The target in this talk is a BON domain protein from Planctomycetia, or possibly one domain of it, and the binder is an antibody Fv, one heavy and one light variable domain. Every structure here, and every effect on binding, is computed: presumably a reasonable guess by a structure prediction model, but not a measurement.

The target sequence: MVLGKPVPDKTLLRSVTQKISQRSGGSGSKVVASVNGGVVTLTGVLGQEYQRRPLLSSMSGISGVRRTVDQMTVAPPKKREQ

The starting design, heavy chain and then light: VH: EVQLQQSGPELVQPGASVKISCKTSGYGVTFPLMHWVKQSHGKSLEWIGGIKTGSGKTSYKQSFKDKATLTVDKSSSTAYMELNSLTSEDSAVYYCATTAFDYWGQGTLVTVSA VL: DILLTQSPAILSVSPGERVSFSCRASQSVDDYLHWFQQRINGSPRLLIEYATTLKSGIPSRFSGSGSGTDFTLTINSVESEDIADYYCQQTYTDTITFGSGTKLEIK

Backbone model:
């Protein structure tokens, strides 16, 4: 199936946020999504590098995603100053 | 900035095969789907098929099912199309295009010599 | 497969004129109809998505209308940079198809 009708950004953000919680919750990750016109941008910090690829793959499976922009960083489990 | 960079032009003999690459430039950008499109000289655009970049699952226009093979290398962000058993009717420019057809490669000219 | 018929094959207009491109589908494609521009030696460029939605970065002189089977792309004041071939595309079915194209000539 081709892309289909546009999904409202609010709806897409909800789906994306749910996937982020499922893939990175409880691991020290602080990943944040934003959605504009089907473009999902991921920012923030992954707890572990091995979480990156499964998270990105799960974004590609969400209906309405045109592309994913990965701007996440990875930090060791330790405190960071803002 | 997102760009799709395709491999260079091919001049080949009838019966040969070619494999065209399409690399996504731009750190951190992933497209769920990559399409391939044929354009014969002076003709309209013809969709060949698409590949889901995550799973590798493919879909083809029926007329291209025995002609084209789509693959993807996730580690290099590169999609490929192989065309087999080339004839003069396969001489065309071939494009890759992203999920919503909003980004296109520069095209790869394939010329099958008589 | 859904046939997209574009007419006329060639449009010849003066700068500043309004021009309209026609695309007719052999069966309803709802609003899953998109418009592309292709300049000489260039790749196709998406102008209009879903019949009416202007893609970001495309000049506002471009607009799209229609639904179902009859669709129109309009340039309300043609500029010399608009010399190109124009294609419609449907994504309603699993087999994507493009129209035959209309060539825009200026002067």
């Amino acid at each position: 199936m081709v892309l289909g009708k546009p999904v409202p950004d609010k709806t897409l953000l909800r789906s994306v946020t749910q996937k982020i919680s499922q893939r990175s919750g409880g691991s020290g990750s602080k990943v944040v999504a934003s959605v504009n016109g089907g473009v999902v941008t991921l920012t923030g910090v992954l707890g572990q590098e091995y979480q990156r690829r499964p998270l990105l793959s799960s974004m590609s499976g969400i209906s309405g995603v045109r592309r994913t922009v990965d701007q996440m960083t990875v930090a060791p489990p330790k405190k960071r100053e803002q | 900035e997102v760009q799709l960079q395709q491999s260079g032009p091919e001049l080949v003999q009838p019966g040969a095969s070619v494999k065209i690459s399409c690399k996504t430039s731009g750190y951190g950008v992933t497209f769920p789907l990559m399409h391939w499109v044929k354009q014969s000289h002076g003709k309209s655009l013809e969709w060949i098929g698409g590949i889901k970049t995550g799973s590798g699952k493919t879909s083809y226009k029926q007329s291209f099912k025995d002609k084209a093979t789509l693959t993807v290398d996730k580690s290099s962000s590169t999609a490929y199309m192989e065309l087999n058993s080339l004839t003069s009717e396969d001489s065309a420019v071939y494009y890759c295009a992203t999920t919503a057809f909003d980004y296109w490669g520069q095209g790869t000219l394939v010329t099958v010599s008589a | 497969d859904i046939l997209l018929t574009q007419s006329p094959a060639i449009l010849s207009v003066s700068p500043g004129e309004r021009v309209s491109f026609s695309c007719r589908a052999s069966q309803s494609v709802d609003d899953y109809l998109h418009w592309f521009q292709q300049r000489i030696n260039g790749s196709p460029r998406l102008l209009i998505e879903y019949a009416t939605t202007l893609k970001s970065g495309i000049p506002s002189r471009f607009s799209g209308s229609g639904s179902g089977t009859d669709f129109t792309l309009t340039i309300n004041s043609v500029e010399s940079e608009d010399i190109a071939d124009y294609y419609c595309q449907q994504t309603y079915t699993d087999t994507i198809t493009f129209g035959s194209g209309t060539k825009l000539e200026i002067k």

Residues are numbered straight along each chain, not by an antibody scheme. Let us see how the starting design sits. The heavy chain lies along a target strand. In its first loop, the backbones of Gly28 and Thr30 hydrogen-bond with the backbones of target Asp70 and Thr68, while Val29 and Phe31 rest on target Arg67 and Pro32 covers target Ser60, Val65 and Arg66. From the third heavy loop, Asp102 forms a salt bridge with Arg67, Tyr103 packs against the same arginine, and Thr99 reaches target Leu3 and the backbone of Arg66.

The light chain takes the start of the target. Its Tyr32 and Tyr50 pack around target Gly4 and Lys5, its Asp31 pairs with Lys5, and its Glu49 pairs with Arg66. Light Thr91 and Ile96 sit against target Val2. So this surface offers the binder several positive charges, an exposed strand edge and a loose, partly greasy tail. This design is our first reference, and each trial is compared with the reference of its moment.

## Trial 1: heavy valine 29 to tyrosine

We begin in the first heavy loop. Val29 lies between the two residues whose backbones bond to the target strand, and its small side chain packs on target Arg67. The substitution is valine 29 to tyrosine.

After it, the binder is predicted to hold on to the target far more loosely than the reference does, so the reference stays. The model no longer settles on a binding pose, which leaves no new contacts to read. Tyrosine is much larger than valine, and a likely reason is that this spot lacks the room for it.

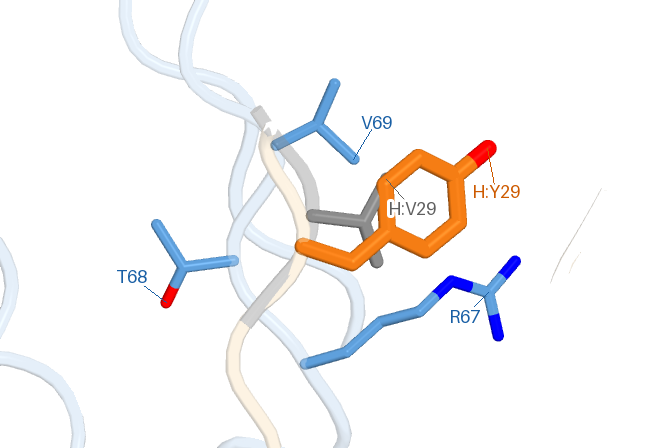
Heavy valine 29 to tyrosine, old side chain in gray and new one in orange, near target Arg67, Thr68 and Val69 in blue. In every panel, a dashed line is a polar contact in that particular model; the text goes by what most predictions agree on, which may be fewer bonds.

## Trial 2: heavy valine 29 to leucine

Same position, same starting contact with target Arg67. This time the substitution is valine 29 to leucine, another greasy side chain, one carbon longer.

Predicted binding of this binder to the target, given leucine 29, drops sharply, and the reference is kept. Here there is a pose to look at: Leu29 packs on target Val69 instead of Arg67. Even a modest increase in size seems to be poorly tolerated, which fits the tyrosine result too.

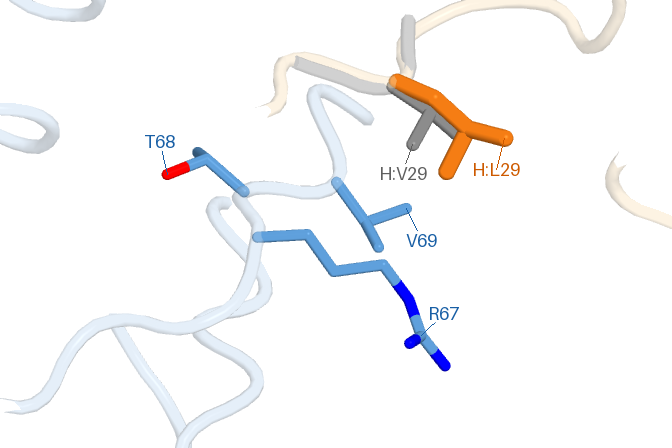
Heavy valine 29 to leucine, with target Arg67, Thr68 and Val69.

## Trial 3: light tyrosine 50 to leucine

Over to the light chain. Tyr50, in the second loop, packs on target Gly4, Lys5 and Pro6, and its side chain hydrogen-bonds to the backbone of Gly4. The substitution is tyrosine 50 to leucine.

Regarding the target, the leucine 50 variant is predicted to be a worse binder than the reference, which therefore stands. Leu50 keeps only the packing on Pro6. Nearby, light Thr91 picks up target Leu3 and light Asp94 picks up Val2, but these gains do not appear to make up the difference. Leucine has no polar group to replace the lost hydrogen bond, and that is probably part of the cost.

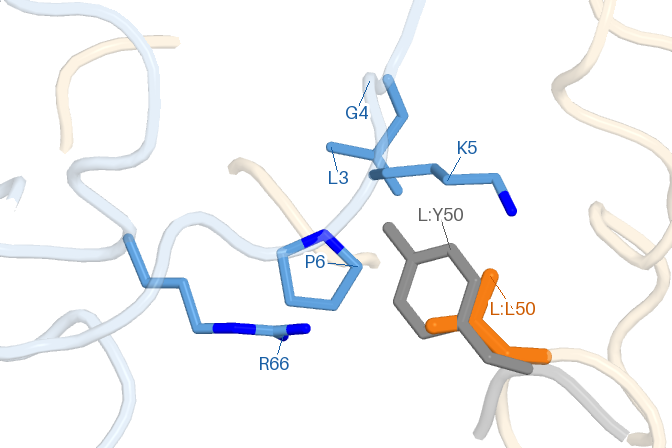
Light tyrosine 50 to leucine, with target Leu3, Gly4, Lys5, Pro6 and Arg66.

## Trial 4: light glutamate 49 to alanine

Next door is Glu49, a framework residue that nevertheless meets the target, through a salt bridge with Arg66. The substitution is glutamate 49 to alanine.

With alanine 49 in place, binding to the target is predicted to be far weaker than for the reference, and we do not carry it forward. The model finds no pose it trusts. Alanine has no charge to offer Arg66, so the missing salt bridge is the natural suspect.

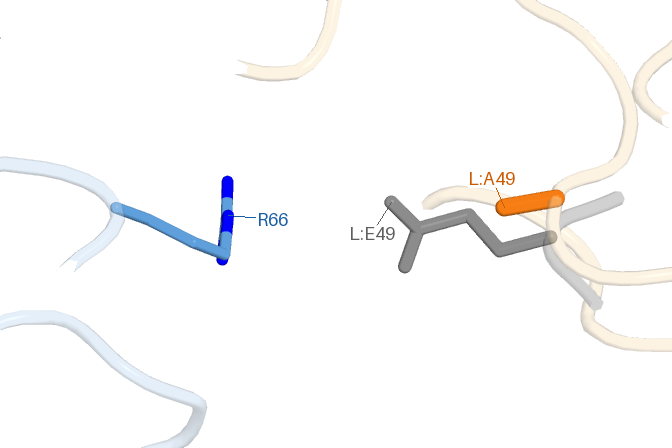
Light glutamate 49 to alanine, with target Arg66.

## Trial 5: heavy phenylalanine 31 to glutamate

Back to the first heavy loop, where the ring of Phe31 packs on target Arg67. The substitution is phenylalanine 31 to glutamate, which puts a negative charge beside a positive one.

Binding-wise, the glutamate 31 variant is predicted to be impaired, and the reference remains. Yet the expected salt bridge with Arg67 does form, and heavy Val2 joins in against the same arginine. On the losing side, heavy Pro32 lets go of target Val65, and heavy Thr99 loses its hydrogen bond to the backbone of Arg66. Perhaps the aromatic ring is worth more here than a second acid, since heavy Asp102 already pairs with Arg67.

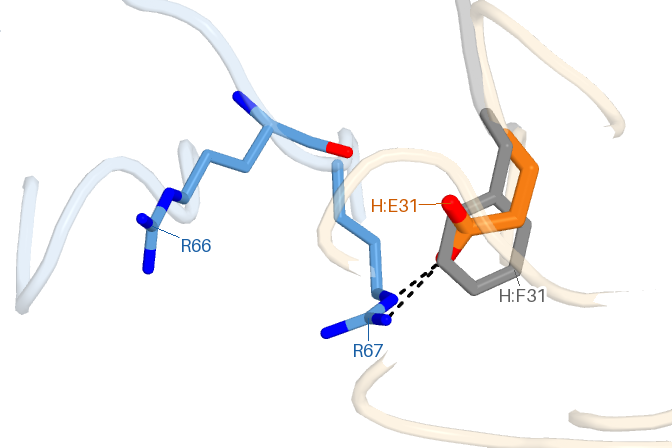
Heavy phenylalanine 31 to glutamate, with target Arg66 and Arg67.

## Trial 6: light tyrosine 50 to lysine

We return to light Tyr50, with its hydrogen bond to the backbone of target Gly4 and its packing on Gly4, Lys5 and Pro6. The substitution is tyrosine 50 to lysine.

After it, the binder is predicted to hold on to the target much more loosely than the reference does. The reference is unchanged, and the model offers no dependable pose. Lysine brings a positive charge to a neighborhood that already contains target Lys5 and Arg66, so repulsion is a plausible reason.

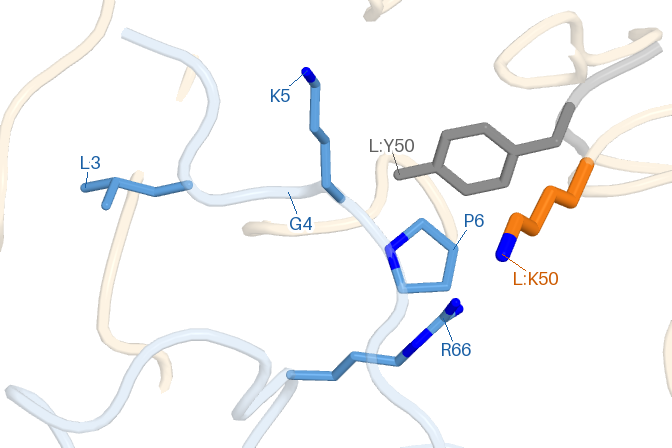
Light tyrosine 50 to lysine, with target Leu3, Gly4, Lys5, Pro6 and Arg66.

## Trial 7: light tyrosine 50 to valine

The same tyrosine again, and now the substitution is tyrosine 50 to valine: small, branched and nonpolar.

Predicted binding of this binder to the target, given valine 50, drops, and the reference holds its place. Val50 still packs on target Pro6, but the contacts with Gly4 and Lys5 are gone, hydrogen bond included. Valine is probably too small, and too plain chemically, to do the work of tyrosine.

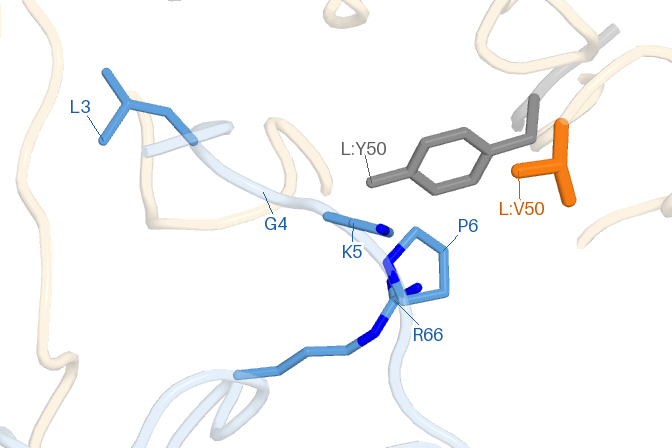
Light tyrosine 50 to valine, with target Leu3, Gly4, Lys5, Pro6 and Arg66.

## Trial 8: heavy proline 32 to lysine

Pro32 is in the first heavy loop, packed against target Ser60, Val65 and Arg66. The substitution is proline 32 to lysine.

Regarding the target, the lysine 32 variant is predicted to be a far worse binder than the reference, which we keep. No reliable pose comes back. A compact, uncharged residue has given way to a long, positive one beside target Arg66, and like charges in close quarters may well be the trouble.

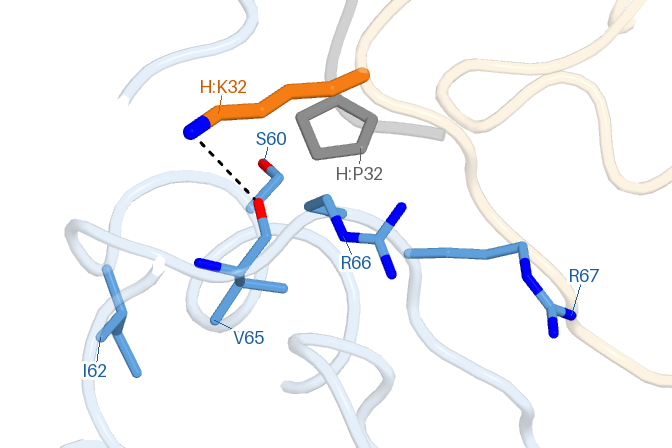
Heavy proline 32 to lysine, with target Ser60, Ile62, Val65, Arg66 and Arg67.

## Trial 9: light lysine 55 to glutamine

Light Lys55, in the second loop, looks like a flaw in the starting design: its positive charge lies close to that of target Arg66. The substitution is lysine 55 to glutamine, which is still polar but neutral.

With glutamine 55 in place, binding to the target is predicted to be about the same as for the reference, so nothing is carried forward. Gln55 makes no lasting contact with the target. The original clash of charges is probably mild, perhaps because lysine is flexible enough to point its charge elsewhere.

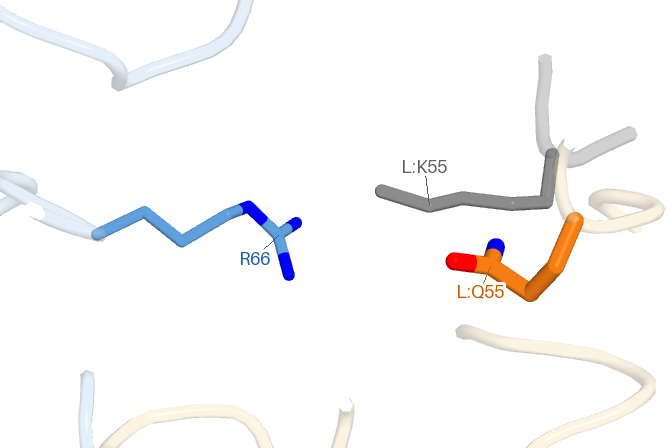
Light lysine 55 to glutamine, with target Arg66.

## Trial 10: heavy aspartate 102 to alanine

In the third heavy loop, Asp102 forms a salt bridge with target Arg67. The substitution is aspartate 102 to alanine.

Binding-wise, the alanine 102 variant is predicted to be severely impaired, and the reference stays put. The model has no convincing pose for it. Alanine cannot pair with Arg67, and losing that charge is the simplest explanation.

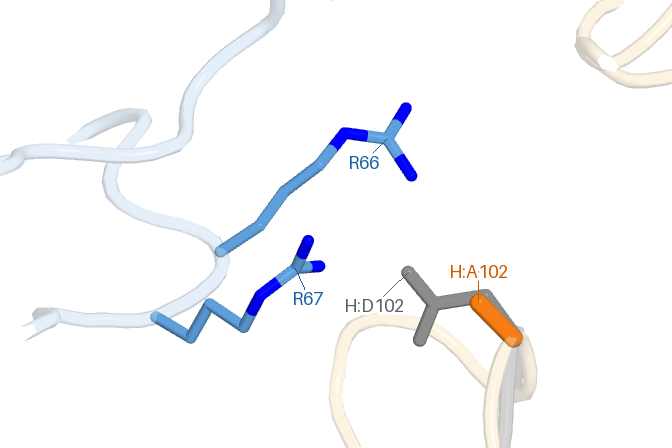
Heavy aspartate 102 to alanine, laid onto the earlier design's pose, with target Arg66 and Arg67.

## Trial 11: light tyrosine 50 to methionine

Once more to light Tyr50 and its contacts with target Gly4, Lys5 and Pro6. The substitution is tyrosine 50 to methionine, a long, flexible, greasy side chain.

After it, the binder is predicted to hold on to the target more loosely than the reference does, and the reference remains. Met50 does pack on both Lys5 and Pro6, and light Thr91 gains target Leu3. What is missing is the contact with Gly4, including the hydrogen bond to its backbone. Length alone, it seems, does not stand in for tyrosine's polar, aromatic side chain.

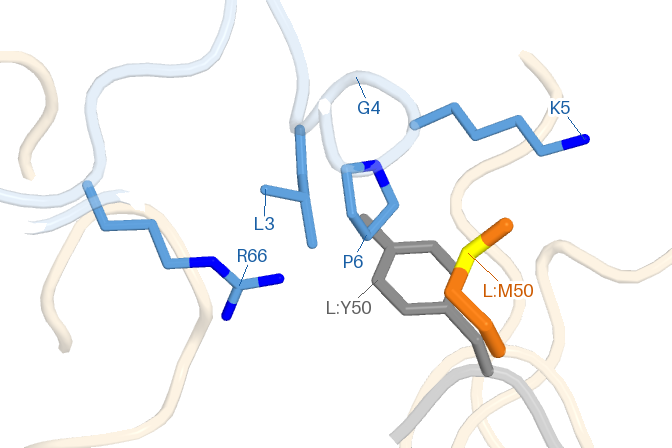
Light tyrosine 50 to methionine, with target Leu3, Gly4, Lys5, Pro6 and Arg66.

## Trial 12: heavy alanine 100 to aspartate

Ala100, in the third heavy loop, only grazes target Leu3 and Arg66. The substitution is alanine 100 to aspartate, an acid placed near an arginine.

Predicted binding of this binder to the target, given aspartate 100, stays level, so the reference does not change. The contacts do: Asp100 packs on Arg66 and forms a salt bridge with it. Light Glu49 already pairs with that arginine, so a second acid may simply add little.

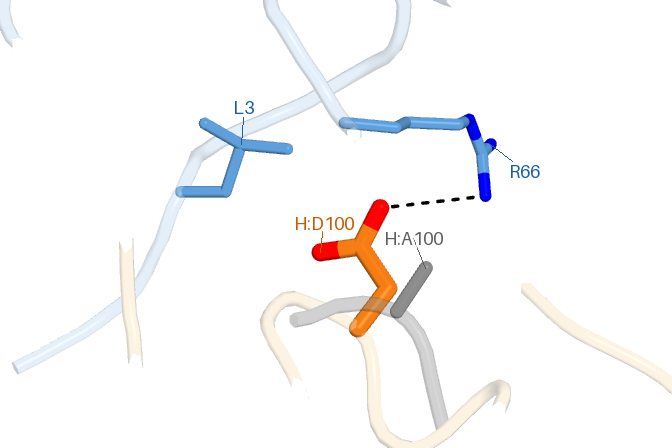
Heavy alanine 100 to aspartate, with target Leu3 and Arg66.

## Trial 13: light glutamate 49 to tyrosine

Back to light Glu49 and its salt bridge with target Arg66. The substitution is glutamate 49 to tyrosine, which swaps the charge for a large aromatic ring.

Regarding the target, the tyrosine 49 variant is predicted to be a far worse binder than the reference, and is set aside. Again the model cannot place the binder with confidence. Alanine and tyrosine differ greatly in size, but neither carries a negative charge, which is probably what this position needs.

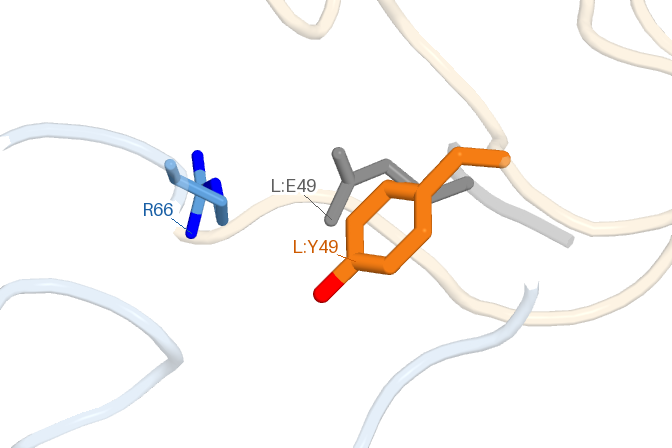
Light glutamate 49 to tyrosine, with target Arg66.

## Trial 14: heavy phenylalanine 31 to leucine

Heavy Phe31 once more, packed on target Arg67. The substitution is phenylalanine 31 to leucine, which stays greasy but gives up the ring.

With leucine 31 in place, binding to the target is predicted to be weaker than for the reference, which stays. Leu31 still packs on Arg67, and heavy Val2 joins it. Elsewhere, heavy Pro32 loses target Val65 and light Tyr50 loses its packing on Lys5. Glutamate and leucine both lack an aromatic ring, and a flat ring against an arginine is often a favorable pairing.

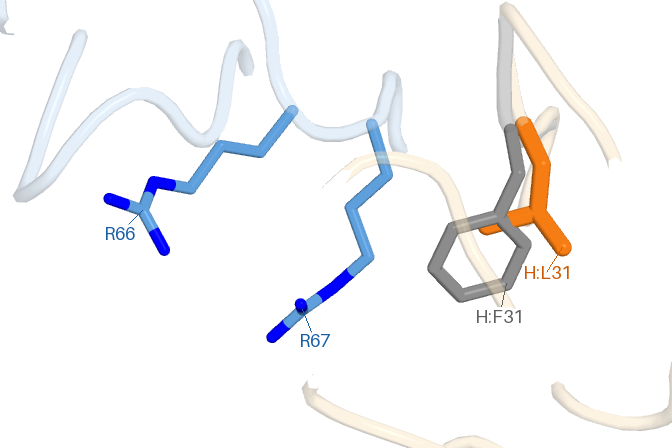
Heavy phenylalanine 31 to leucine, with target Arg66 and Arg67.

## Trial 15: heavy glycine 54 to alanine

Now the second heavy loop. Gly54 has no side chain and no steady contact with the target. The substitution is glycine 54 to alanine, the addition of a single methyl group.

Binding-wise, the alanine 54 variant is predicted to be improved, and it becomes the new reference. The visible change is small: Ala54 lightly meets target Ser57 and Ser60, while light Tyr50 gives up its packing on Lys5. Alanine is also less flexible than glycine, so a steadier loop may contribute, though the contacts alone do not settle it.

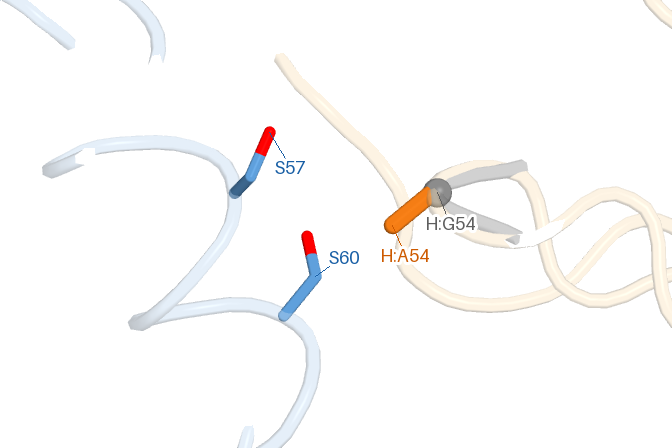
Heavy glycine 54 to alanine, with target Ser57 and Ser60.

## Trial 16: heavy threonine 30 to glutamate

From here on, the reference carries heavy Ala54. Heavy Thr30 hydrogen-bonds, backbone to backbone, with target Thr68. The substitution is threonine 30 to glutamate.

After it, the binder is predicted to hold on to the target more loosely than the reference does, so the reference is retained. That is puzzling on contacts alone. The backbone bond survives, Glu30 adds packing on target Leu56, and light Tyr50 regains Lys5. One possible cost is setting a charged side chain against greasy Leu56.

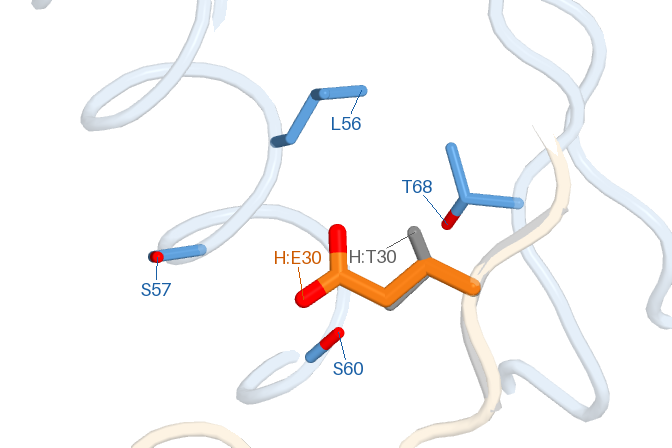
Heavy threonine 30 to glutamate, with target Leu56, Ser57, Ser60 and Thr68.

## Trial 17: heavy threonine 30 to proline

The same residue, and the same backbone bond with target Thr68. The substitution is threonine 30 to proline.

Predicted binding of this binder to the target, given proline 30, drops steeply, and the reference with Ala54 stays. The model no longer commits to a pose. Proline stiffens the backbone, and the backbone is exactly what this position uses to grip the strand, so that is the likely weak point.

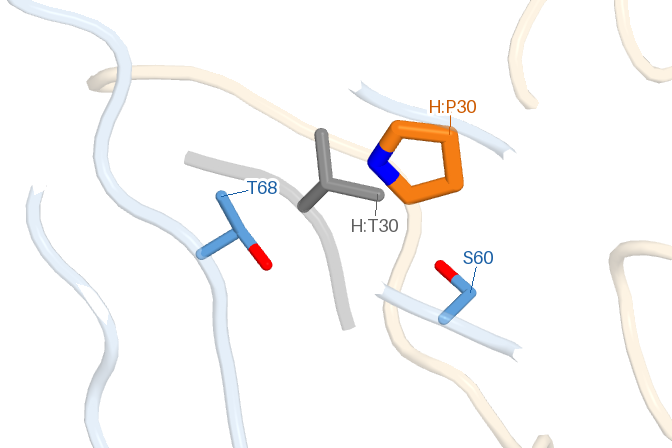
Heavy threonine 30 to proline, with target Ser60 and Thr68.

## Trial 18: heavy leucine 33 to histidine

Leu33 stands at the end of the first heavy loop and packs on target Met1. The substitution is leucine 33 to histidine, made alongside Ala54.

Regarding the target, the histidine 33 variant is predicted to be a better binder than the reference, and it takes over as the new one. His33 packs on Met1 just as leucine does, while heavy Thr99 loses both its packing on Arg66 and its hydrogen bond to that residue's backbone. The listed contacts do not explain the gain. Histidine is aromatic and more polar than leucine, which may suit this spot better, but that is only a guess.

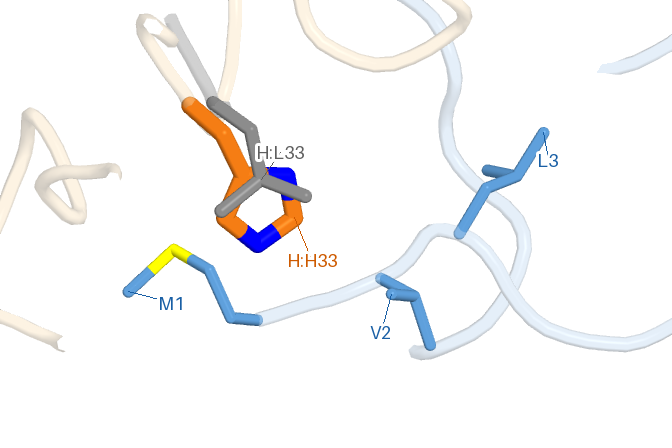
Heavy leucine 33 to histidine, with target Met1, Val2 and Leu3.

## Where the design ends up

The best design overall is the last reference, with heavy Ala54 and heavy His33 together. It is predicted to bind far better than the starting design, with a confidently modelled interface.

The final design, heavy chain and then light: VH: EVQLQQSGPELVQPGASVKISCKTSGYGVTFPHMHWVKQSHGKSLEWIGGIKTASGKTSYKQSFKDKATLTVDKSSSTAYMELNSLTSEDSAVYYCATTAFDYWGQGTLVTVSA VL: DILLTQSPAILSVSPGERVSFSCRASQSVDDYLHWFQQRINGSPRLLIEYATTLKSGIPSRFSGSGSGTDFTLTINSVESEDIADYYCQQTYTDTITFGSGTKLEIK

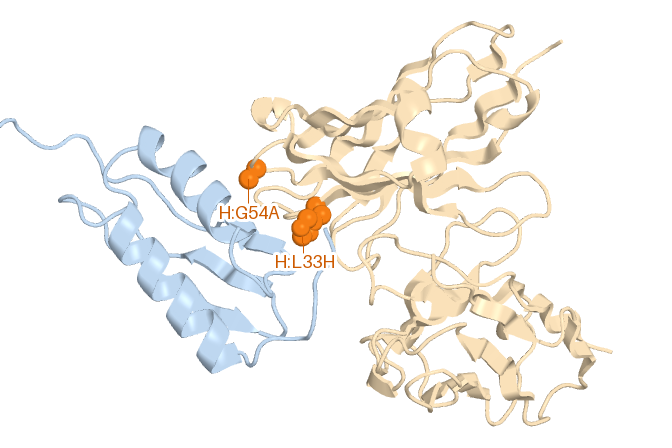
The whole final complex, target in pale blue and binder in pale orange, with the side chains that differ from the start shown as orange spheres.

## What this target wants from a binder

The predictions favor acids where the target shows its positive charges. Light Glu49 facing Arg66 and heavy Asp102 facing Arg67 look essential: neither alanine nor tyrosine replaces the first, and alanine, the only alternative tried, fails at the second. More acid is not automatically better, though. An extra one at heavy 100 changes nothing overall, and one at heavy 31 costs binding despite its new salt bridge.

Light position 50 favors tyrosine, which combines packing with a hydrogen bond to the backbone of Gly4. Leucine, valine, methionine and lysine all fall short, lysine by the most.

The first heavy loop, running along the strand, favors a close fit. The predictions prefer compact valine at 29, threonine at 30 with its backbone free to bond, and an aromatic ring at 31. At 32, proline is far better than lysine, the one replacement tested. At 33, histidine is preferred to leucine against Met1, for reasons that remain open. In the second heavy loop, alanine at 54 is preferred to glycine.

What to avoid, then, is bulk at heavy 29, proline at heavy 30, and new positive charges at heavy 32 or light 50, close to the target's own. Light Lys55 shows that a like charge nearby is not always worth fixing. And a new contact is no guarantee: several substitutions here gain one and are still predicted to bind no better, or worse.